# Fitting a minibinder to a response regulator receiver protein

A binder for this site faces a mixed surface, where hydrophobic side chains on helices lie beside charged groups and loop backbone. Covering the former releases water, but burying the latter without partners costs energy. The target is a response regulator receiver protein from Nitratidesulfovibrio, and the binder has 66 residues.

Target sequence: MRALIVEDDALSARVLHLTLNTHFDTVCTDDAERSFSAYMQALDGDAPFDVVLLDLMLPGESGLTVLERIRTVETERGLTRVPVLVTTAVTDINIALRAFEQGHIAAYLVKPLDFDRLLAELRTLGLIQAA

Starting binder: SEEFLRSLNPVGRLIFKILVELVKEAIDDEKAVDKIVDYFVALFKVNGYNIEREYLKEEAFEAINQ

All structures here are predicted, and every outcome is computed from their interfaces rather than measured. Each candidate is compared with the reference, the best design so far. Mutations always belong to the binder.

## Ile15Val/Ile18Met/Leu22Val/Leu43Met

Problem: Binder Ile15, Ile18 and Leu43 touch target Phe115, and Ile18 and Leu22 together cover target Arg14, Leu18 and Thr19. What happens when all four are exchanged for other hydrophobic residues?

Solution: The candidate is predicted to be strongly deleterious. Binder Val15 has no lasting contact, Val22 only grazes the target, and both methionines meet target Val15 rather than Phe115. Uncovering that ring is a likely cost.

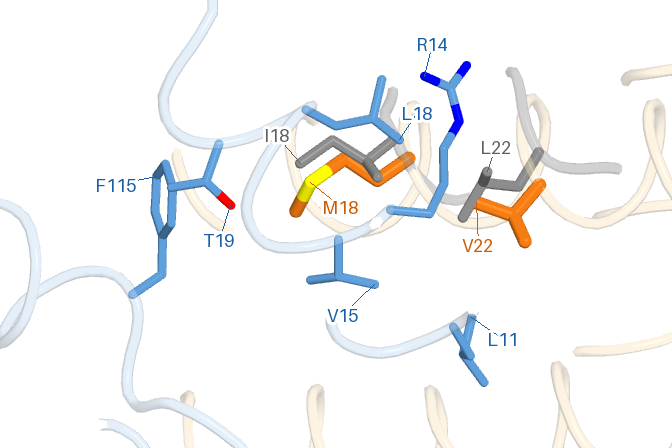
Ile18Met/Leu22Val near target Val15, Leu18 and Phe115, with old side chains gray, new ones orange and target residues blue. Throughout, dashed lines are the polar contacts of just the one model drawn; the text goes by what most predictions agree on, which may be fewer bonds.

## Glu21Gln

Problem: Binder Glu21 rests against target Leu18. Does removing its charge matter?

Solution: The mutation is predicted to be neutral, and the reference stays. Gln21 keeps the contact, which probably needs no charge.

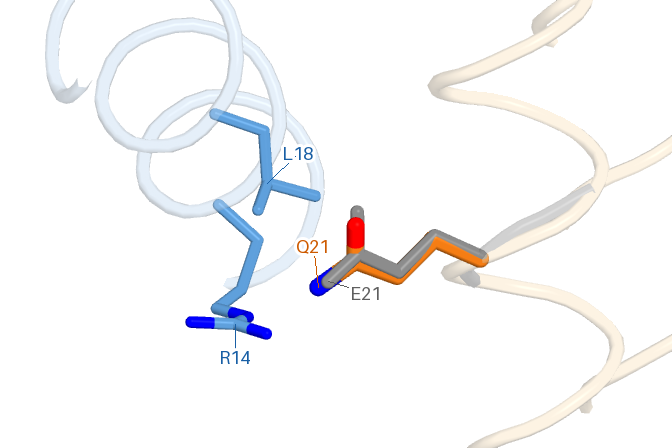
Glu21Gln beside target Arg14 and Leu18.

## Glu21Ala/Glu25Asp/Phe40Lys

Problem: Binder Glu21 touches target Leu18, Glu25 forms a salt bridge with target Arg14, and Phe40 meets target Val15. How do two shorter side chains and a lysine fare?

Solution: They are predicted to be strongly deleterious, and the binder cannot be placed reliably. Aspartate may fall short of the arginine, or lysine may suit the valine poorly.

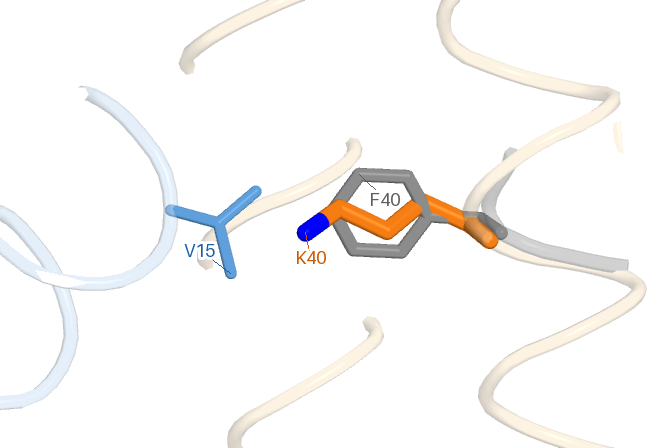
Phe40Lys near target Val15, overlaid on the reference pose.

## Val46Ala

Problem: Binder Val46 lies against target loop residues Pro112 and Asp114. What does trimming it do?

Solution: This is predicted to be beneficial, and the candidate becomes the reference. Ala46 keeps only the proline contact. A smaller side chain may let the helix settle more comfortably against the loop.

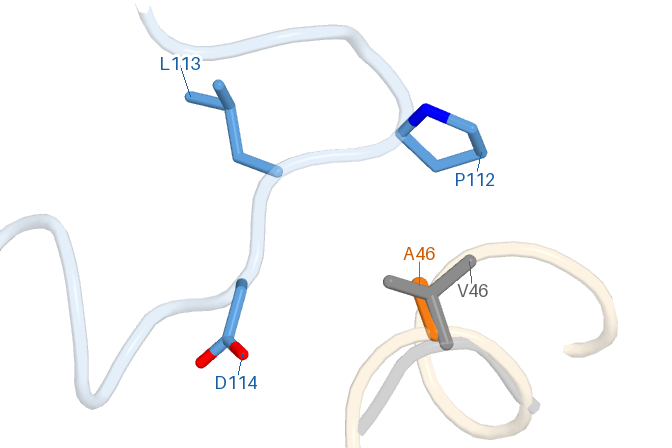
Val46Ala beside target Pro112, Leu113 and Asp114.

## Glu21Lys

Problem: What follows from reversing the charge of binder Glu21, which touches target Leu18?

Solution: The reversal is predicted to be neutral and is not kept. Lys21 still touches the leucine, but sits near the like charge of target Arg14. Its flexibility and exposure to water may soften the repulsion.

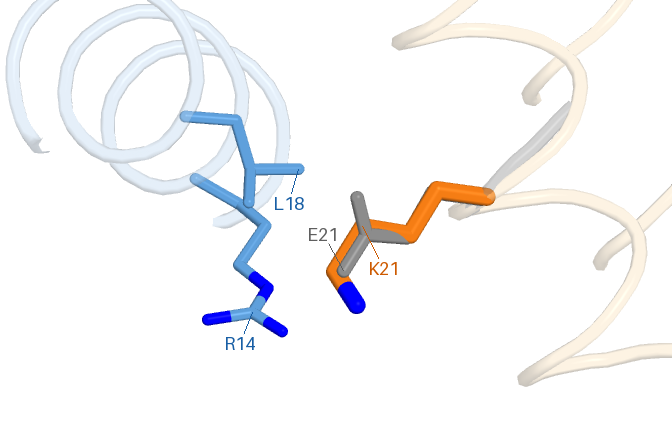
Glu21Lys near target Arg14 and Leu18.

## Glu25Val/Tyr39Met/Phe40Lys/Ala42Pro

Problem: Binder Glu25 pairs with target Arg14, and Ala42 brushes target Pro112. Tyr39 touches target Leu11 and hydrogen-bonds to Ser12, while sharing Val15 with binder Phe40. What if all four change?

Solution: The combination is predicted to be strongly deleterious, with no dependable binding arrangement. The salt bridge and tyrosine hydrogen bond become impossible, and proline may disrupt the helix.

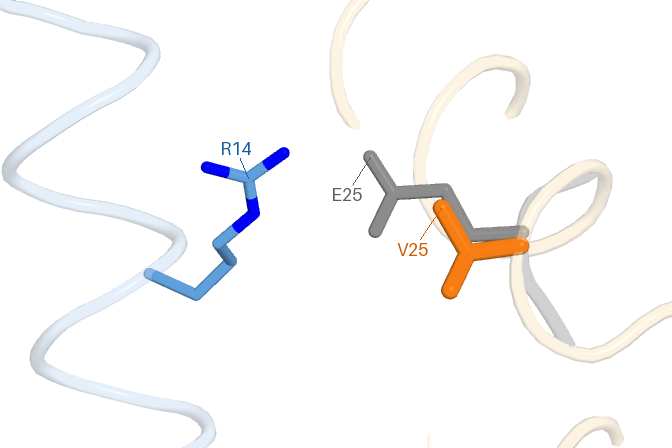
Glu25Val beside target Arg14, overlaid on the reference pose.

## Ile18Asn/Leu22Ala/Ala42Val/Ala46Ile

Problem: Binder Ile18 and Leu22 flank target Leu18, while Ala42 and Ala46 face target Pro112. What comes of shifting hydrophobic bulk from the first pair to the second?

Solution: The shift is predicted to be strongly deleterious, leaving the binder's position uncertain. It plausibly exposes the leucine while crowding the loop.

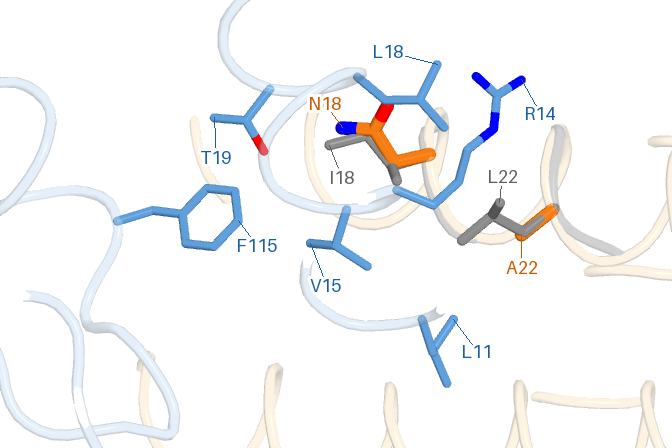
Ile18Asn/Leu22Ala near target Arg14, Val15, Leu18 and Thr19, overlaid on the reference pose.

## Glu62Lys

Problem: Binder Glu62, in the fourth helix, makes no lasting target contact. Does its charge count?

Solution: Reversing it is predicted to be neutral, so the reference stands. Lys62 is also clear of the target, which probably explains the indifference.

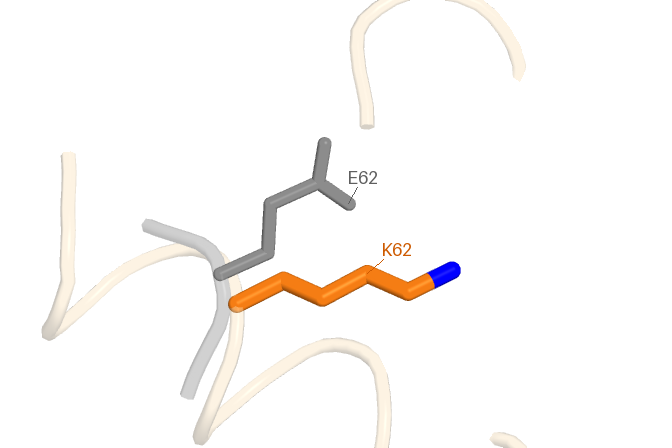
Glu62Lys, with no target residue close enough to draw.

## Val11Thr/Ile15Leu/Tyr49Asp

Problem: Binder Val11 and Ile15 touch target Phe115, while loop residue Tyr49 lies off the interface. How does this trio of mutations perform?

Solution: It is predicted to be strongly deleterious. Thr11 trades the ring for a hydrogen bond to target Asp116, Leu15 retains its contact, and Asp49 stays off the target. These contacts do not explain so large a loss.

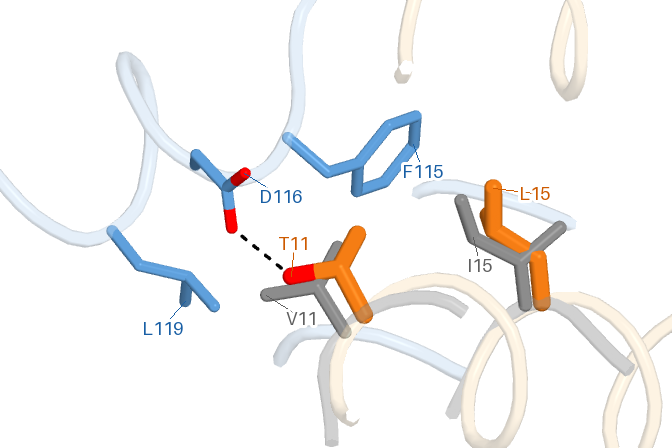
Val11Thr/Ile15Leu near target Phe115, Asp116 and Leu119.

## Leu14Ala/Tyr39Met/Phe40Met/Asn47His

Problem: Binder Leu14 touches target Phe115, Tyr39 and Phe40 cover target Val15, and Asn47 hydrogen-bonds to the backbone of target Leu113 and Phe115. What is the effect of replacing them together?

Solution: No trustworthy complex emerges from this candidate, which is predicted to be strongly deleterious. Lost packing may contribute, and histidine may not reproduce the amide's hydrogen bonds.

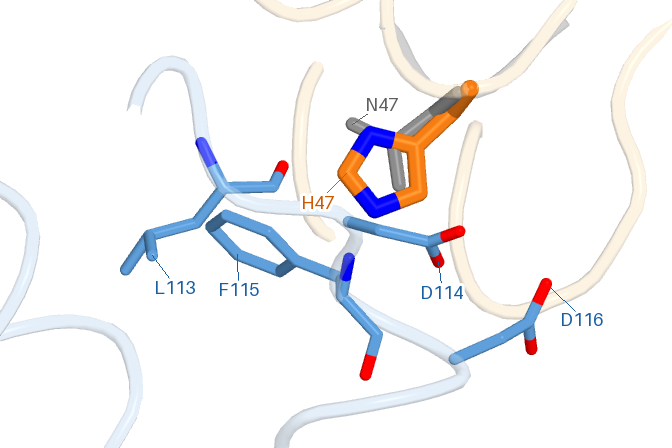
Asn47His beside target residues Leu113 to Asp116, overlaid on the reference pose.

## Asn9Ser/Val11Thr/Ala42Asp/Glu59Gln

Problem: Binder Val11 touches target Phe115, Ala42 skims target Pro112, and Asn9 and Glu59 lack steady contacts. How does this set compare?

Solution: It is predicted to be beneficial, and all four mutations enter the reference. Thr11 now both touches the ring and hydrogen-bonds to target Asp116, while the other contacts hardly change. Threonine's methyl and hydroxyl may suit this boundary, though its contribution is not isolated.

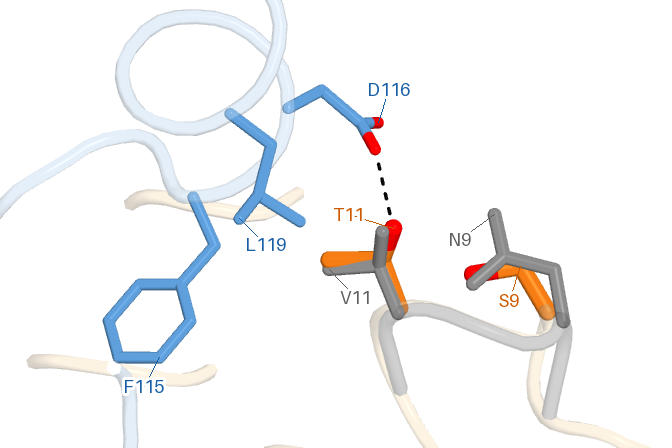
Val11Thr/Asn9Ser near target Phe115, Asp116 and Leu119.

## Glu21Asn/Tyr39His/Asn47Ala

Problem: Binder Glu21 touches target Leu18, Tyr39 hydrogen-bonds to target Ser12, and Asn47 to the target's loop backbone. What do smaller side chains do here?

Solution: Together they are predicted to be strongly deleterious, and the docking becomes unreliable. Alanine cannot replace the amide's bonds, and histidine may not reach the serine.

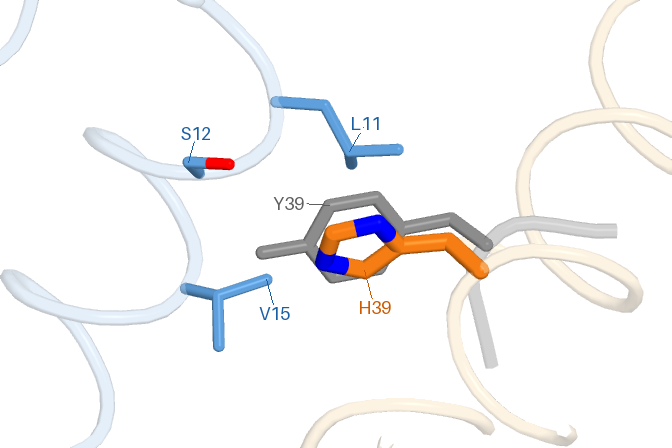
Tyr39His near target Leu11, Ser12 and Val15.

## Glu21Met/Leu22Glu/Ile36Lys/Tyr39Phe

Problem: Binder Glu21 and Leu22 touch target Leu18, while Ile36 and Tyr39 touch target Leu11, with the tyrosine also bonded to Ser12. What does redistributing the polar groups do?

Solution: The result is predicted to be strongly deleterious. Glu22 gains a salt bridge with target Arg14 and joins binder Phe40 against target Leu11, but Met21 and Lys36 make only glancing contacts. Phe39 lacks the hydrogen bond, and binder Ile18 loses target Thr19. The losses apparently outweigh the new ion pair.

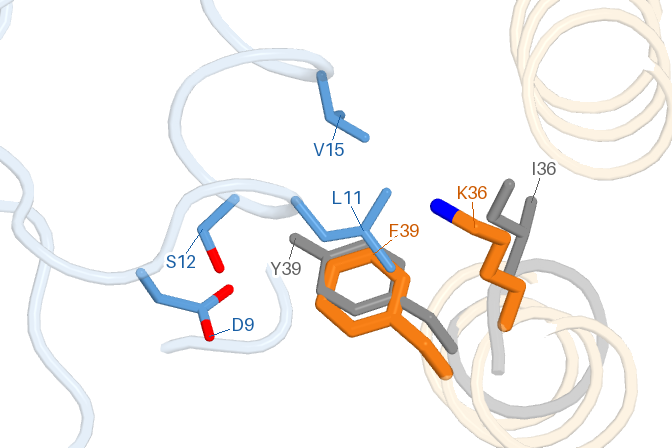
Tyr39Phe/Ile36Lys near target Leu11, Ser12 and Val15.

## Ile15Leu/Glu21Lys/Ala32Glu

Problem: Binder Ile15 touches target Phe115, Glu21 touches target Leu18, and Ala32 has no steady partner. What do these mutations do jointly?

Solution: They are predicted to be beneficial and are carried forward. Leu15 and Lys21 preserve the old contacts, with the lysine again near target Arg14, and Glu32 stays off the target. The contacts leave the gain unexplained. With Thr11 and Leu15 now both in the reference, suspicion for their earlier poor showing falls on Tyr49Asp, perhaps through the binder's fold.

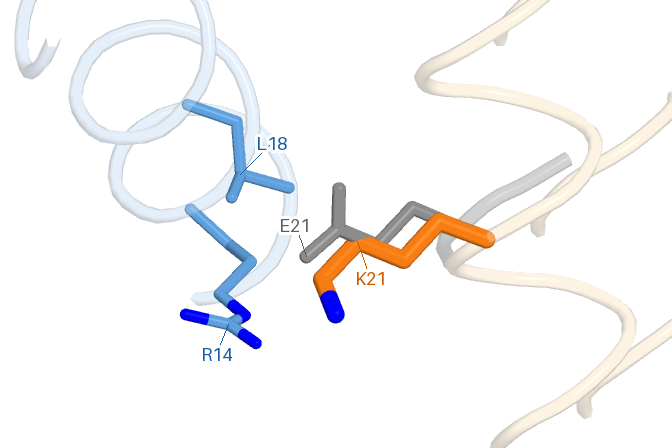
Glu21Lys beside target Arg14 and Leu18.

## Arg53His

Problem: Binder Arg53, in the fourth helix, has no persistent target contact. Does histidine change anything?

Solution: The swap is predicted to be neutral and is set aside. His53 likewise stays off the interface, probably leaving it undisturbed.

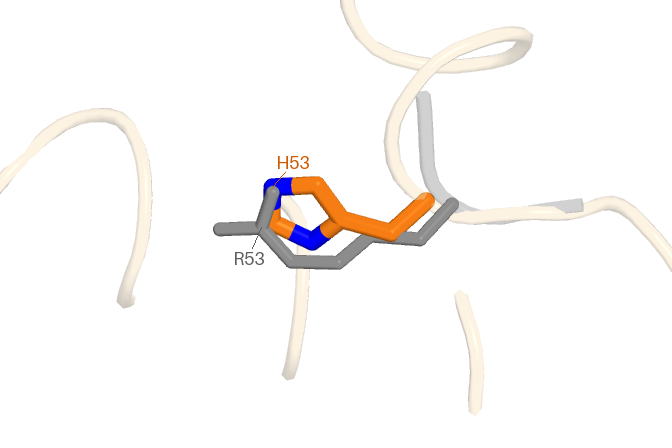
Arg53His, with no target residue near enough to show.

## Ile18Arg

Problem: Binder Ile18 sits against target Leu18 and Thr19. How does arginine fare there?

Solution: This single mutation is predicted to be strongly deleterious. Arg18 still touches the leucine and hydrogen-bonds to its backbone, but loses the threonine. A long, charged side chain probably fits this largely hydrophobic patch poorly.

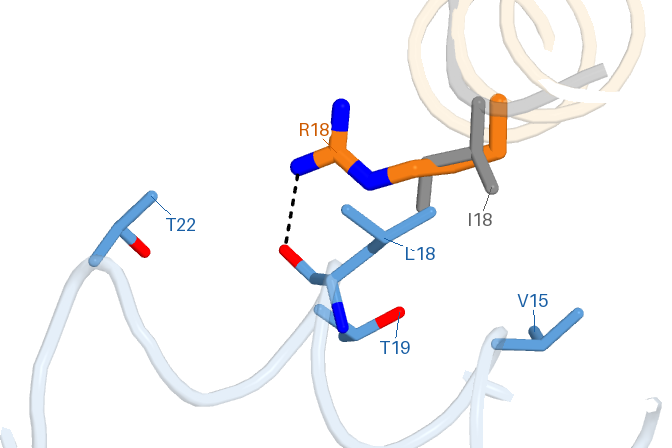
Ile18Arg near target Val15, Leu18, Thr19 and Thr22.

## What the target wants

The best design carries Asn9Ser/Val11Thr/Ile15Leu/Glu21Lys/Ala32Glu/Ala42Asp/Val46Ala/Glu59Gln. It is predicted to be far better than the start, with a confidently modelled interface.

Final binder: SEEFLRSLSPTGRLLFKILVKLVKEAIDDEKEVDKIVDYFVDLFKANGYNIEREYLKEQAFEAINQ

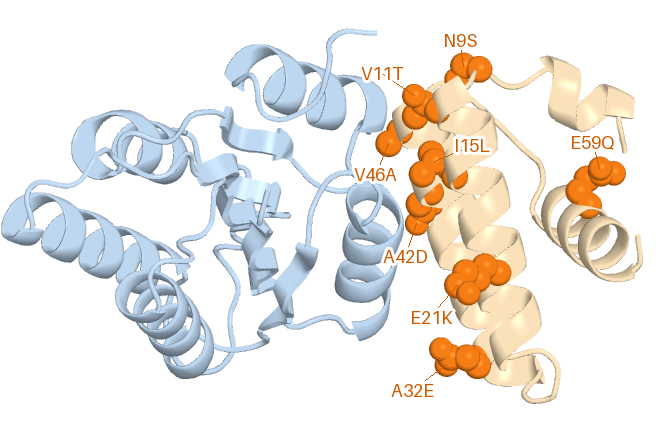
The final complex, with the target pale blue, the binder pale orange and side chains that differ from the start as orange spheres.

The predictions favor hydrophobic cover from the binder's second and third helices: Leu15 and Leu43 on target Phe115, Ile18 and Leu22 on target Leu18, and Ile36, Tyr39 and Phe40 over target Leu11 and Val15. Polar partners complete the fit, with binder Thr11 bonded to target Asp116, Glu25 to Arg14, Tyr39 to Ser12, and Asn47 to the loop backbone. Most of these preferences are inferred from grouped mutations.

Single mutations give firmer guidance: alanine is favored over valine at binder position 46, arginine is disfavored at 18, and positions 21, 53 and 62 tolerate the charge changes tried. The predictions argue against combinations that thin the hydrophobic cover, put charges into it, or remove its polar anchors.